Engineer: The target is UPF0102 protein ED559_09600 from Phycisphaerales, possibly just one domain of it: MLRFLAKDSSVGARGERTAARWLKKQGYRVMGRNVRVGVGEADIVCLAPDKKTIVIVEVKARIALKQDGPRPERNVGCRKQQKLRSVARSVARKLDLEDRPLRIDVVGIEFIENQRKPVVRHHPSAVSG

The starting antibody Fv, numbered sequentially along each chain, is: VH: EVQLVESGGGLVQPGGSLRLSCAASGFTISSYGMHWVRQAPGKGLEWVAYIADEFDITSYADSVKGRFTISADTSKNTAYLQMNSLRAEDTAVYYCARFDSPDIFGTNRGYWGQGTLVTVSS VL: DIQMTQSPSSLSASVGDRVTITCRASQSISDYLAWYQQKPGKAPKLLIYSASSLQSGVPSRFSGSRSGTDFTLTISSLQPEDFATYYCQQYERLRFTFGQGTKVEIK

Predicted structure:
């Protein structure tokens, strides 16, 4: 039985907040969350610690009894990857930053029952090309 | 209450320089993108420059690139436009504006200053 | 840069008239289109954002619509305070561009 979250948040929304806080602790600068462009949406847009690379982050979150179940981030399919590439290019154009390095990462978040801290897995450059 | 106050305009000869200031109150400029927009006498609005200083992002209109530099001083909560190599076509009222919510991708809900006049005349 | 072609450049109208102003974007900007009103000696005032969303405090006689890359500002019944110059602006990119403006004059 999965643990019920507070009514004013979803697992996805809580995951995105958690990922944003975690990324800030890792030296990333969060530029925006739930960023909409004409071709779709990015969960998080941030500046990497090198202060040059623009990073688009896809967040996958779930609630689990323990962390040995299926990882939420393992199934980023080919169609979603193509969508993320299109979104990333559109974000770069929107910011007039097409000359900057661009990277697409995936962050998996597991909220483990009876654990105060979630399990965070960061996959840099998970979507190439 | 959000307020933006421009200053530093005036009369200058072609080839000269001016520095415009945009003093902000009611918000912290590091949390927003800041813009300069100008309007030549009797003409339309022209975007000039953008800064999101926290992220080291700047952008310029082609007409001013290489001559103008936008910057911000968060300790003074003030944005600046350094204008060099001024030309007659730079004559305009210069507005500063904040368009974004607390991140740089927010809605276009602009706050504008009153404008400061720059006249470039020989 | 994305070019915004606004028409007409000016129009004359009477109080109570329905007024329509159009902008065309040179490429897709989705709904990232704003409309501004400007009176002489004043900074522009936001009327419409996201192509059709009315800014707080703006009268309901103002409306915006989109069809592809064509955008329309409509004033359903022109009032004396509506004689001004109107601009469209794209913000699909942070390198903003404005239409040339439409001056609405009293007939």
């Amino acid at each position: 039985m999965l643990r019920f979250l507070a009514k004013d948040s979803s697992v996805g929304a809580r995951g995105e907040r958690t990922a944003a806080r975690w990324l800030k602790k890792q030296g990333y600068r969060v530029m925006g969350r739930n960023v909409r462009v004409g071709v779709g949406e990015a969960d998080i847009v941030c500046l990497a610690p090198d202060k040059k690379t623009i990073v688009i982050v896809e967040v996958k979150a779930r609630i689990a009894l323990k962390q040995d179940g299926p990882r939420p981030e393992r199934n980023v399919g080919c169609r979603k990857q193509q969508k993320l590439r299109s979104v990333a290019r559109s974000v770069a154009r929107k910011l007039d930053l097409e000359d900057r390095p661009l990277r697409i990462d995936v962050v998996g978040i597991e909220f483990i029952e009876n654990q105060r801290k979630p399990v965070v897995r960061h996959h840099p450059s998970a979507v190439s090309g | 209450e959000v307020q933006l106050v421009e200053s530093g305009g005036g009369l200058v000869q072609p080839g000269g320089s001016l520095r415009l200031s945009c003093a902000a109150s009611g918000f912290t400029i590091s949390s927003y993108g800041m813009h300069w927009v100008r309007q030549a006498p009797g003409k339309g609005l022209e975007w000039v420059a953008y800064i999101a200083d926290e992220f080291d992002i700047t952008s310029y209109a082609d007409s001013v690139k290489g001559r103008f530099t936008i910057s911000a001083d968060t300790s003074k909560n003030t944005a600046y436009l350094q204008m060099n190599s001024l030309r007659a076509e730079d004559t305009a009222v210069y507005y500063c504006a904040r368009f974004d919510s607390p991140d740089i991708f927010g809605t276009n809900r602009g706050y504008w200053g009153q404008g400061t006049l720059v006249t470039v005349s020989s | 840069d994305i070019q915004m072609t606004q028409s007409p450049s000016s129009l004359s109208a009477s109080v109570g008239d329905r007024v329509t102003i159009t902008c065309r974007a040179s490429q897709s900007i989705s709904d990232y289109l704003a409309w501004y009103q400007q009176k002489p000696g004043k900074a522009p005032k936001l009327l419409i954002y996201s192509a059709s969303s009315l800014q707080s405090g703006v009268p309901s006689r103002f409306s915006g619509s989109r069809s592809g890359t064509d955008f329309t500002l409509t004033i359903s019944s022109l009032q004396p305070e509506d004689f001004a110059t109107y601009y469209c602006q794209q913000y699909e990119r942070l390198r903003f561009t404005f239409g040339q403006g439409t001056k609405v004059e009293i007939k």

Analyst: All structures and binding effects here are model predictions, not experimental findings.

Engineer: With H: and L: marking the heavy and light chains, and target residues unprefixed, what do H:F105→Y in CDR-H3 and L:R93→K in CDR-L3 do?

Analyst: Together they are predicted to weaken binding greatly. H:F105 starts out against the target's M31, G32, V35, V45, V91, K94 and L95, a largely hydrophobic pocket between strands and a helix. L:R93 lies against R93 and K94 despite their like charge. The new design has no reliable pose, so its contacts are unknown. Burying tyrosine's hydroxyl could be costly, but either change may be responsible.

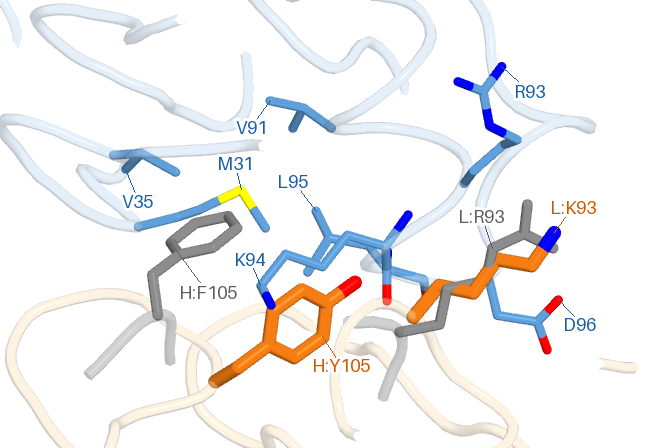
H:F105→Y and L:R93→K laid onto the earlier pose near M31, V35, R93 and K94, with old side chains gray, new ones orange and target residues blue. Only one of the repeated predictions is pictured each time, with dashes for its possible hydrogen bonds; the discussion ignores those that don't recur across predictions.

Engineer: What about H:E54→D and H:S59→K, both in CDR-H2?

Analyst: That design is a far poorer predicted binder. H:E54 makes a salt bridge and a backbone hydrogen bond with R29, while H:S59 touches and hydrogen-bonds to D96. The shorter aspartate might not reach R29, and lysine might crowd its site, but the model settles on no pose that could tell us.

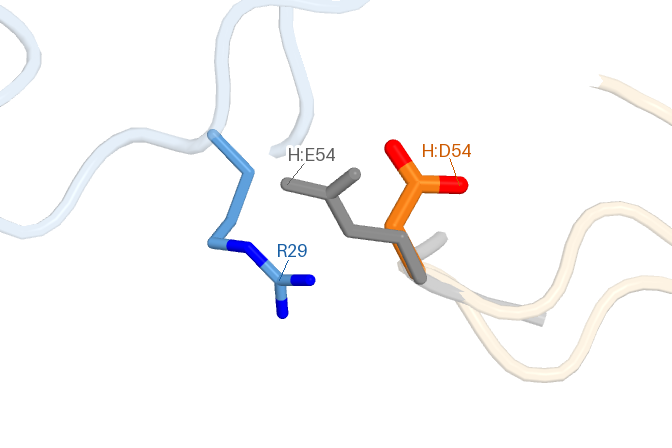
H:E54→D laid onto the earlier pose, beside R29.

Engineer: And H:E54→Y alone?

Analyst: It is predicted to strengthen binding, and this design becomes the incumbent. The backbone hydrogen bond to R29 stays, and the salt bridge gives way to packing against that arginine. Nearby, H:D56 gains a salt bridge with R100. An aromatic ring can lie along arginine's flat, charged end, which may suit this spot better than an acid does.

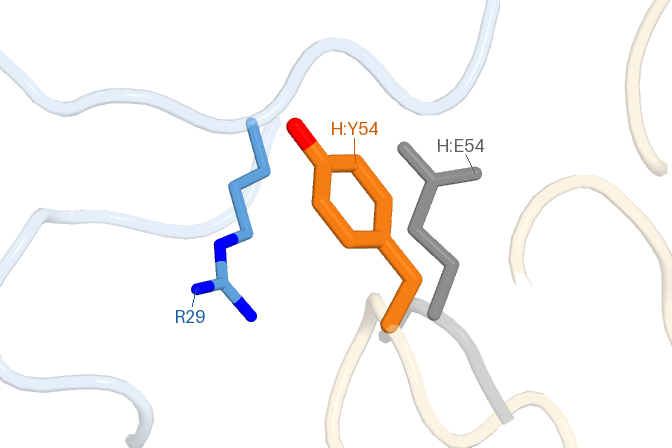
H:E54→Y beside R29.

Engineer: Keeping H:Y54, how do H:D103→K in CDR-H3 and L:R95→K in CDR-L3 fare?

Analyst: The result is expected to be a much weaker binder. In the incumbent, H:D103 rests on G32, and L:R95 packs against D96 and forms a salt bridge with it. No dependable pose emerges for the lysines. One brings positive charge near the target's R33 and R36, and the other gives up arginine's broad hydrogen-bonding group, so both are suspects.

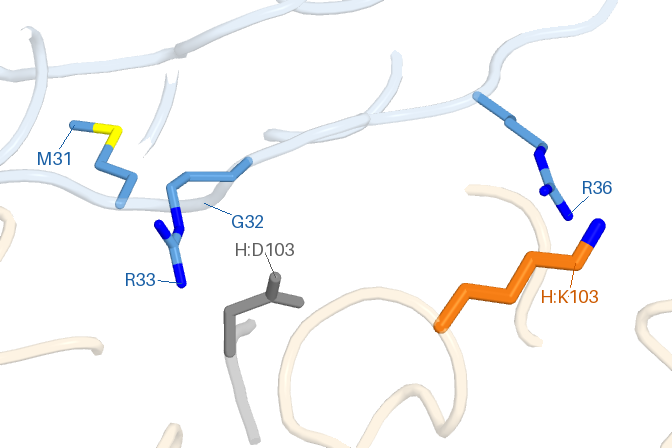
H:D103→K laid onto the earlier pose, near M31, G32, R33 and R36.

Engineer: What does H:S59→K do on its own?

Analyst: It is predicted to be harmful. Lysine still touches D96, hydrogen-bonds to its backbone and adds a salt bridge, and L:Y91 gains a backbone hydrogen bond with K94. However, H:D56 loses its bridge to R100 and H:I57 comes off M31. Fitting in the long side chain may disturb the rest of CDR-H2.

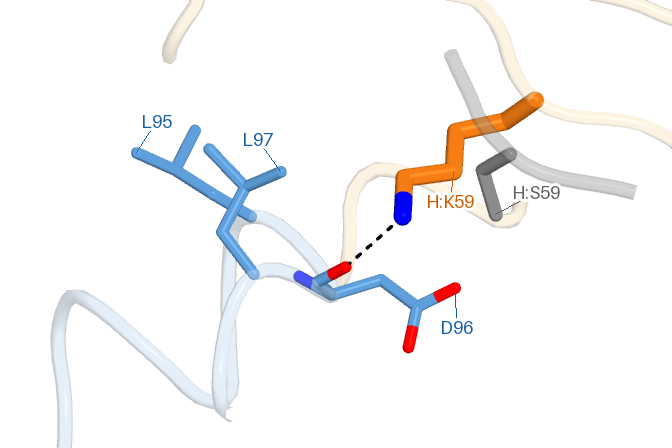
H:S59→K near L95, D96 and L97.

Engineer: Suppose we take H:Y54→W with L:R93→F.

Analyst: The pair is predicted to weaken binding. Tryptophan keeps both the packing and the backbone hydrogen bond at R29. Phenylalanine still lies against the target's R93 and K94, now without the like charge. These contacts don't explain the decline.

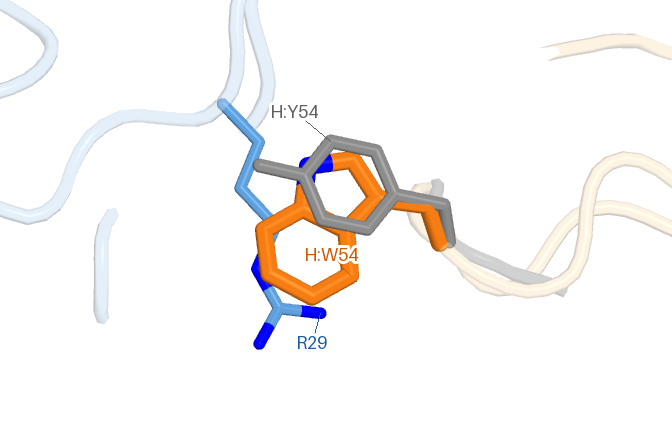
H:Y54→W beside R29.

Engineer: How about H:F105→W with L:R95→K?

Analyst: This is a poorer predicted binder than the incumbent. Tryptophan occupies much the same pocket, touching V91 but leaving G32. Lysine only grazes D96, where arginine had packing and a salt bridge. That loss is a plausible cause, though the bulkier ring may also fit less well.

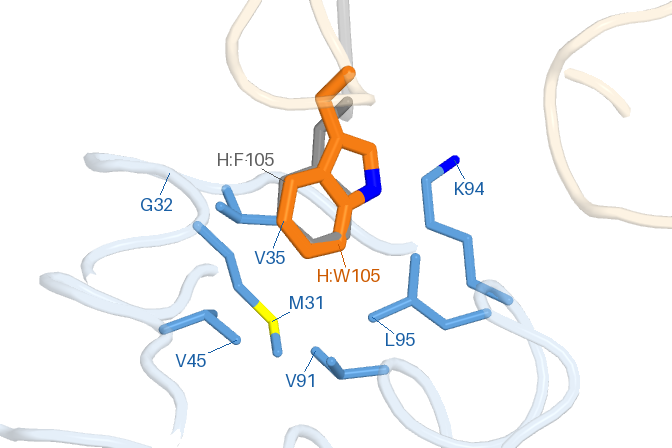
H:F105→W among M31, G32, V35, V45, V91, K94 and L95.

Engineer: What happens with L:Y32→E in CDR-L1 and L:F96→L in CDR-L3?

Analyst: They are predicted to be helpful, and both pass into the new incumbent. L:Y32 only brushed R36 and K94, whereas glutamate forms a salt bridge with K94. Neither residue at L:96 keeps steady contact with the target. The charge pair is the visible gain, but leucine could be acting indirectly, so neither gets sole credit.

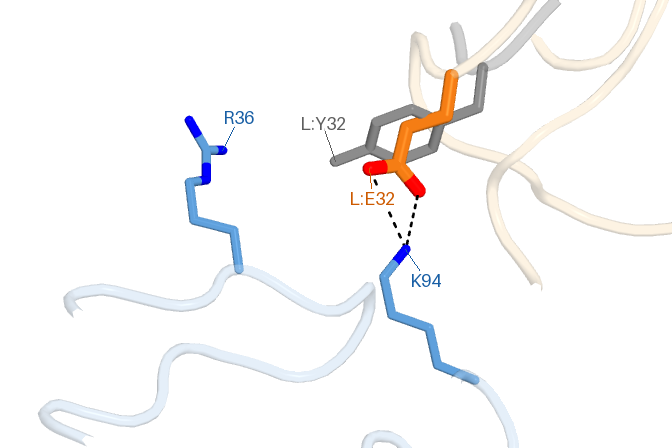
L:Y32→E near R36 and K94.

Engineer: From there, what does H:D56→S in CDR-H2 do?

Analyst: It is predicted to be harmless, with no clear gain, so the incumbent stays. Serine loses the salt bridge to R100 but keeps the backbone hydrogen bond. The bridge therefore seems dispensable, and its loss in other designs may be a symptom more than a cause.

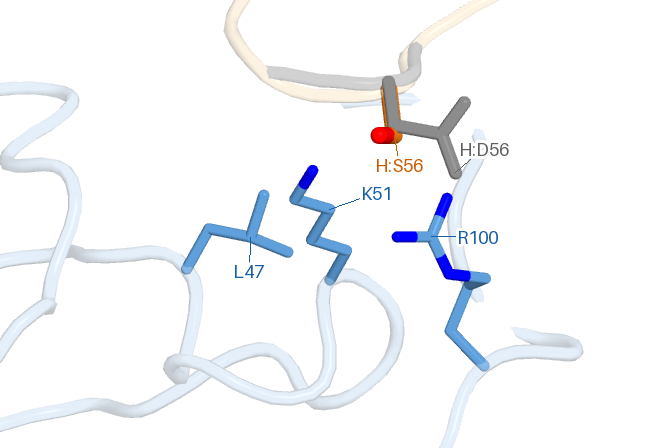
H:D56→S near L47, K51 and R100.

Engineer: And H:D103→N together with L:L94→V in CDR-L3?

Analyst: That design is expected to be a stronger binder and takes over as the incumbent. Aspartate rested on G32, while asparagine just skims M31. Valine does what leucine did, packing on L95 and making a backbone-to-backbone hydrogen bond with K94. Its branched shape might favor that extended backbone, but the contacts don't account for the gain or show which change supplies it.

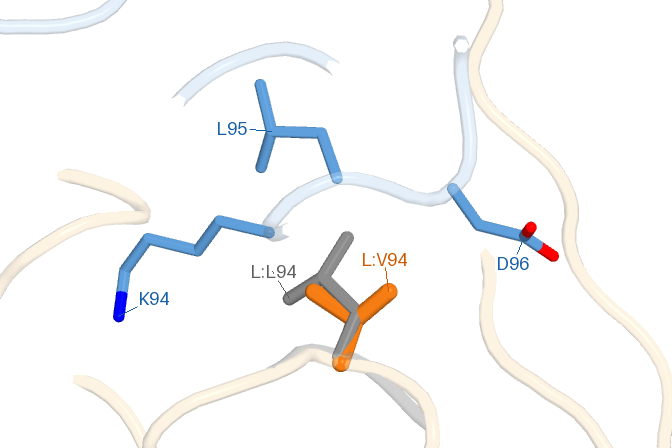
L:L94→V near K94, L95 and D96.

Engineer: What follows from H:F55→Q in CDR-H2 and L:E92→Q in CDR-L3?

Analyst: Predicted binding weakens sharply. H:F55 covered R29, V30 and M31, but glutamine leaves that strand and only grazes K51. H:Y54 loses its hydrogen bond to R29, and H:D56 its bridge to R100. L:Q92 retains the backbone hydrogen bond with K94, and L:Y91 adds one. Losing the ring's nonpolar surface looks the likelier cause, although removing an acid near K94 may contribute.

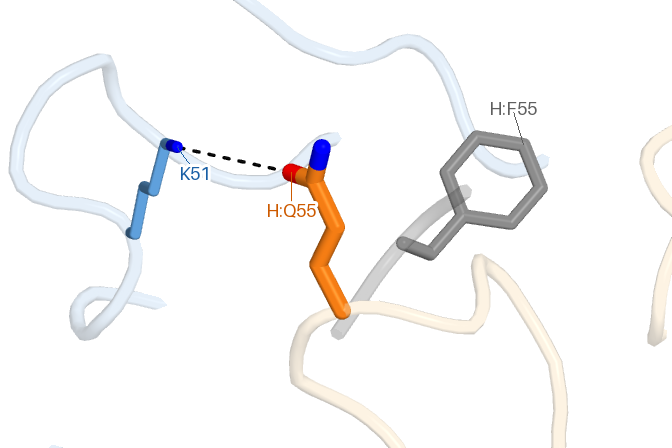
H:F55→Q near K51, with the old binder laid onto the new pose.

Engineer: How do H:F105→M and L:R95→F compare?

Analyst: They make a far poorer predicted binder. Methionine reaches V35, V91, K94 and L95 but misses M31, G32 and V45, suggesting that a flexible chain fills the pocket less fully than the ring. L:F95 cannot pair with D96's charge and has no lasting target contact. The H:D56 bridge goes too. With both sites disrupted, their shares are unclear.

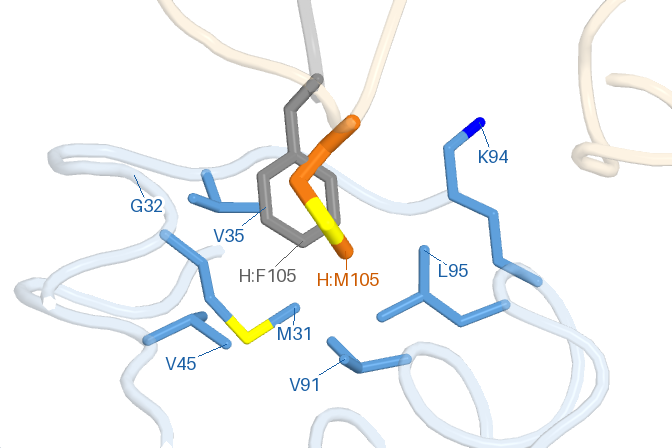
H:F105→M among M31, G32, V35, V45, V91, K94 and L95.

Engineer: What if H:S31→D in CDR-H1 accompanies H:D56→S?

Analyst: Predicted binding is about unchanged, and neither is kept. H:31 makes no steady target contact as serine or aspartate, so the added charge has no evident partner. H:S56 again holds the backbone hydrogen bond to R100 without the salt bridge.

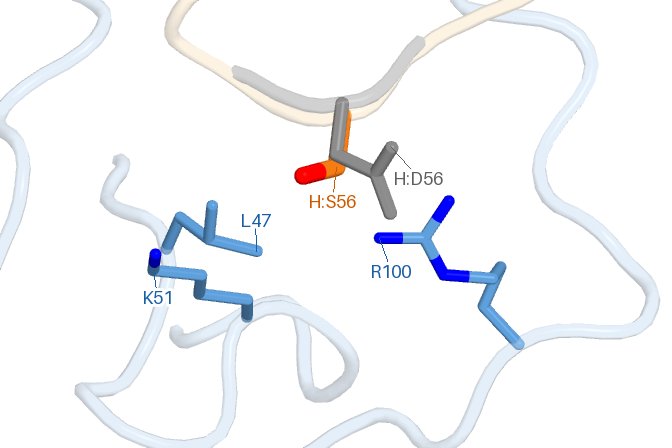
H:D56→S near L47, K51 and R100.

Engineer: And H:D56→E with L:E32→L?

Analyst: The combination is predicted to be harmless but no better, leaving the incumbent in place. H:E56 keeps the backbone hydrogen bond to R100 and trades the salt bridge for packing on L47. L:L32 loses the bridge to K94 and hardly touches it. Either that bridge matters little, or the new packing offsets its loss.

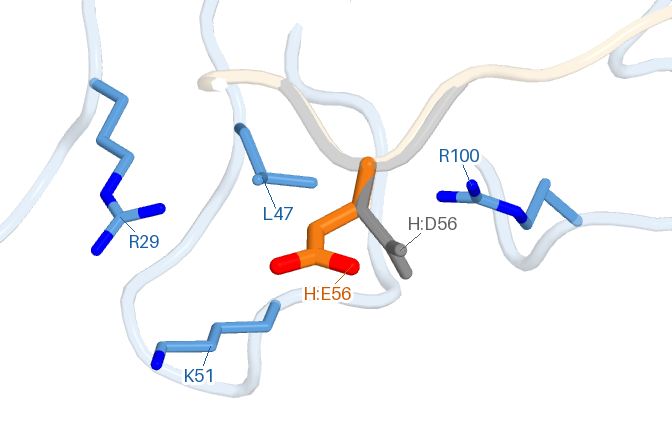
H:D56→E near R29, L47, K51 and R100.

Engineer: What about H:I57→Q in CDR-H2 and H:I104→E in CDR-H3?

Analyst: These are predicted to be very harmful. Both isoleucines packed on M31, with H:I57 also on L97 and H:I104 on L95. Glutamine keeps L97 and hydrogen-bonds to R100 and the D96 backbone, but glutamate finds no steady contact. The pose shifts: H:F55 moves from R29 and V30 to V45 and I54, H:Y54 meets M31, and the H:D56 bridge breaks. New hydrogen bonds apparently cannot replace the hydrophobic cover over M31 and L95.

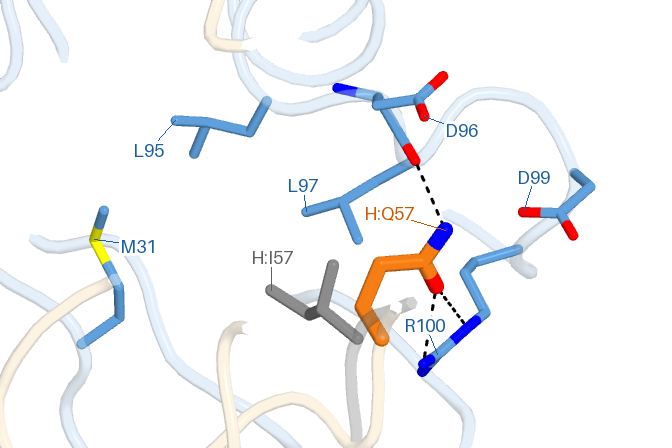
H:I57→Q near M31, L95, D96, L97 and R100.

Engineer: How does H:F105→Y fare alongside L:Y91→V in CDR-L3?

Analyst: It is expected to be a weaker binder. H:Y105 holds none of phenylalanine's pocket contacts steadily, H:I104 comes off M31, and H:D56 loses its bridge. L:91 only brushes K94 before and after. This points to the hydroxyl being unwelcome in the pocket, although valine could have an indirect effect.

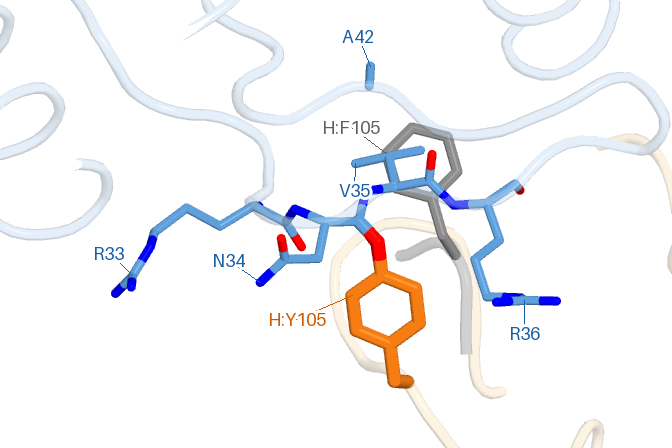
H:F105→Y near R33, N34, V35, R36 and A42, with the old binder laid onto the new pose.

Engineer: What do H:Y54→D and L:V94→K do?

Analyst: They are predicted to weaken binding greatly. Aspartate barely reaches R29, losing tyrosine's packing and backbone hydrogen bond, and the H:D56 bridge is lost again. Lysine preserves the backbone bond with K94 and the packing on L95. The visible damage is around H:54, though extra positive charge near the target's K94 may also hurt.

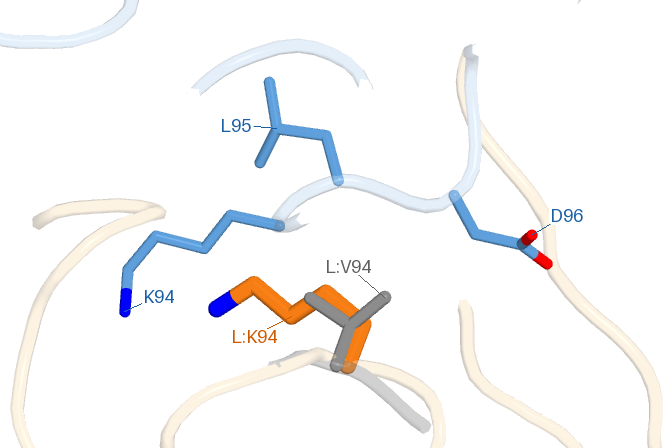
L:V94→K near K94, L95 and D96.

Engineer: Which design comes out best overall?

Analyst: The one carrying H:E54→Y, H:D103→N, L:Y32→E, L:L94→V and L:F96→L. It is a far better predicted binder than the start, with a confidently modelled interface: VH: EVQLVESGGGLVQPGGSLRLSCAASGFTISSYGMHWVRQAPGKGLEWVAYIADYFDITSYADSVKGRFTISADTSKNTAYLQMNSLRAEDTAVYYCARFDSPNIFGTNRGYWGQGTLVTVSS VL: DIQMTQSPSSLSASVGDRVTITCRASQSISDELAWYQQKPGKAPKLLIYSASSLQSGVPSRFSGSRSGTDFTLTISSLQPEDFATYYCQQYERVRLTFGQGTKVEIK

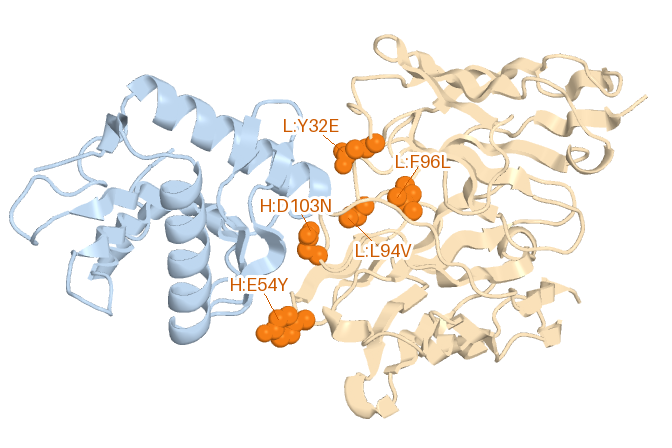
The final complex, with the target pale blue, the binder pale orange and side chains that differ from the start as orange spheres.

Engineer: So what does this target want from a binder?

Analyst: The predictions favor hydrophobic cover over the strands and helix around M31 and L95. That means phenylalanine at H:105 in the pocket, phenylalanine at H:55 along R29 to M31, and isoleucines at H:57 and H:104. These positions changed only in pairs, so their individual weights are inferred. The clearest single gain is tyrosine at H:54, packed against R29.

Around that core, they favor a small serine at H:59 and arginine at L:95, both meeting D96. The backbones of L:92 and L:94 hydrogen-bond with K94, with valine at L:94 packing on L95. Glutamate at L:32, leucine at L:96 and asparagine at H:103 belong to improved designs without being shown to be essential, and H:56 appears to tolerate aspartate, serine or glutamate.

The predictions argue against polar replacements in the hydrophobic core, tyrosine, tryptophan or methionine at H:105, aspartate at H:54, and giving up L:R95. They also discourage lysine at H:59, where a new salt bridge comes with lost packing nearby.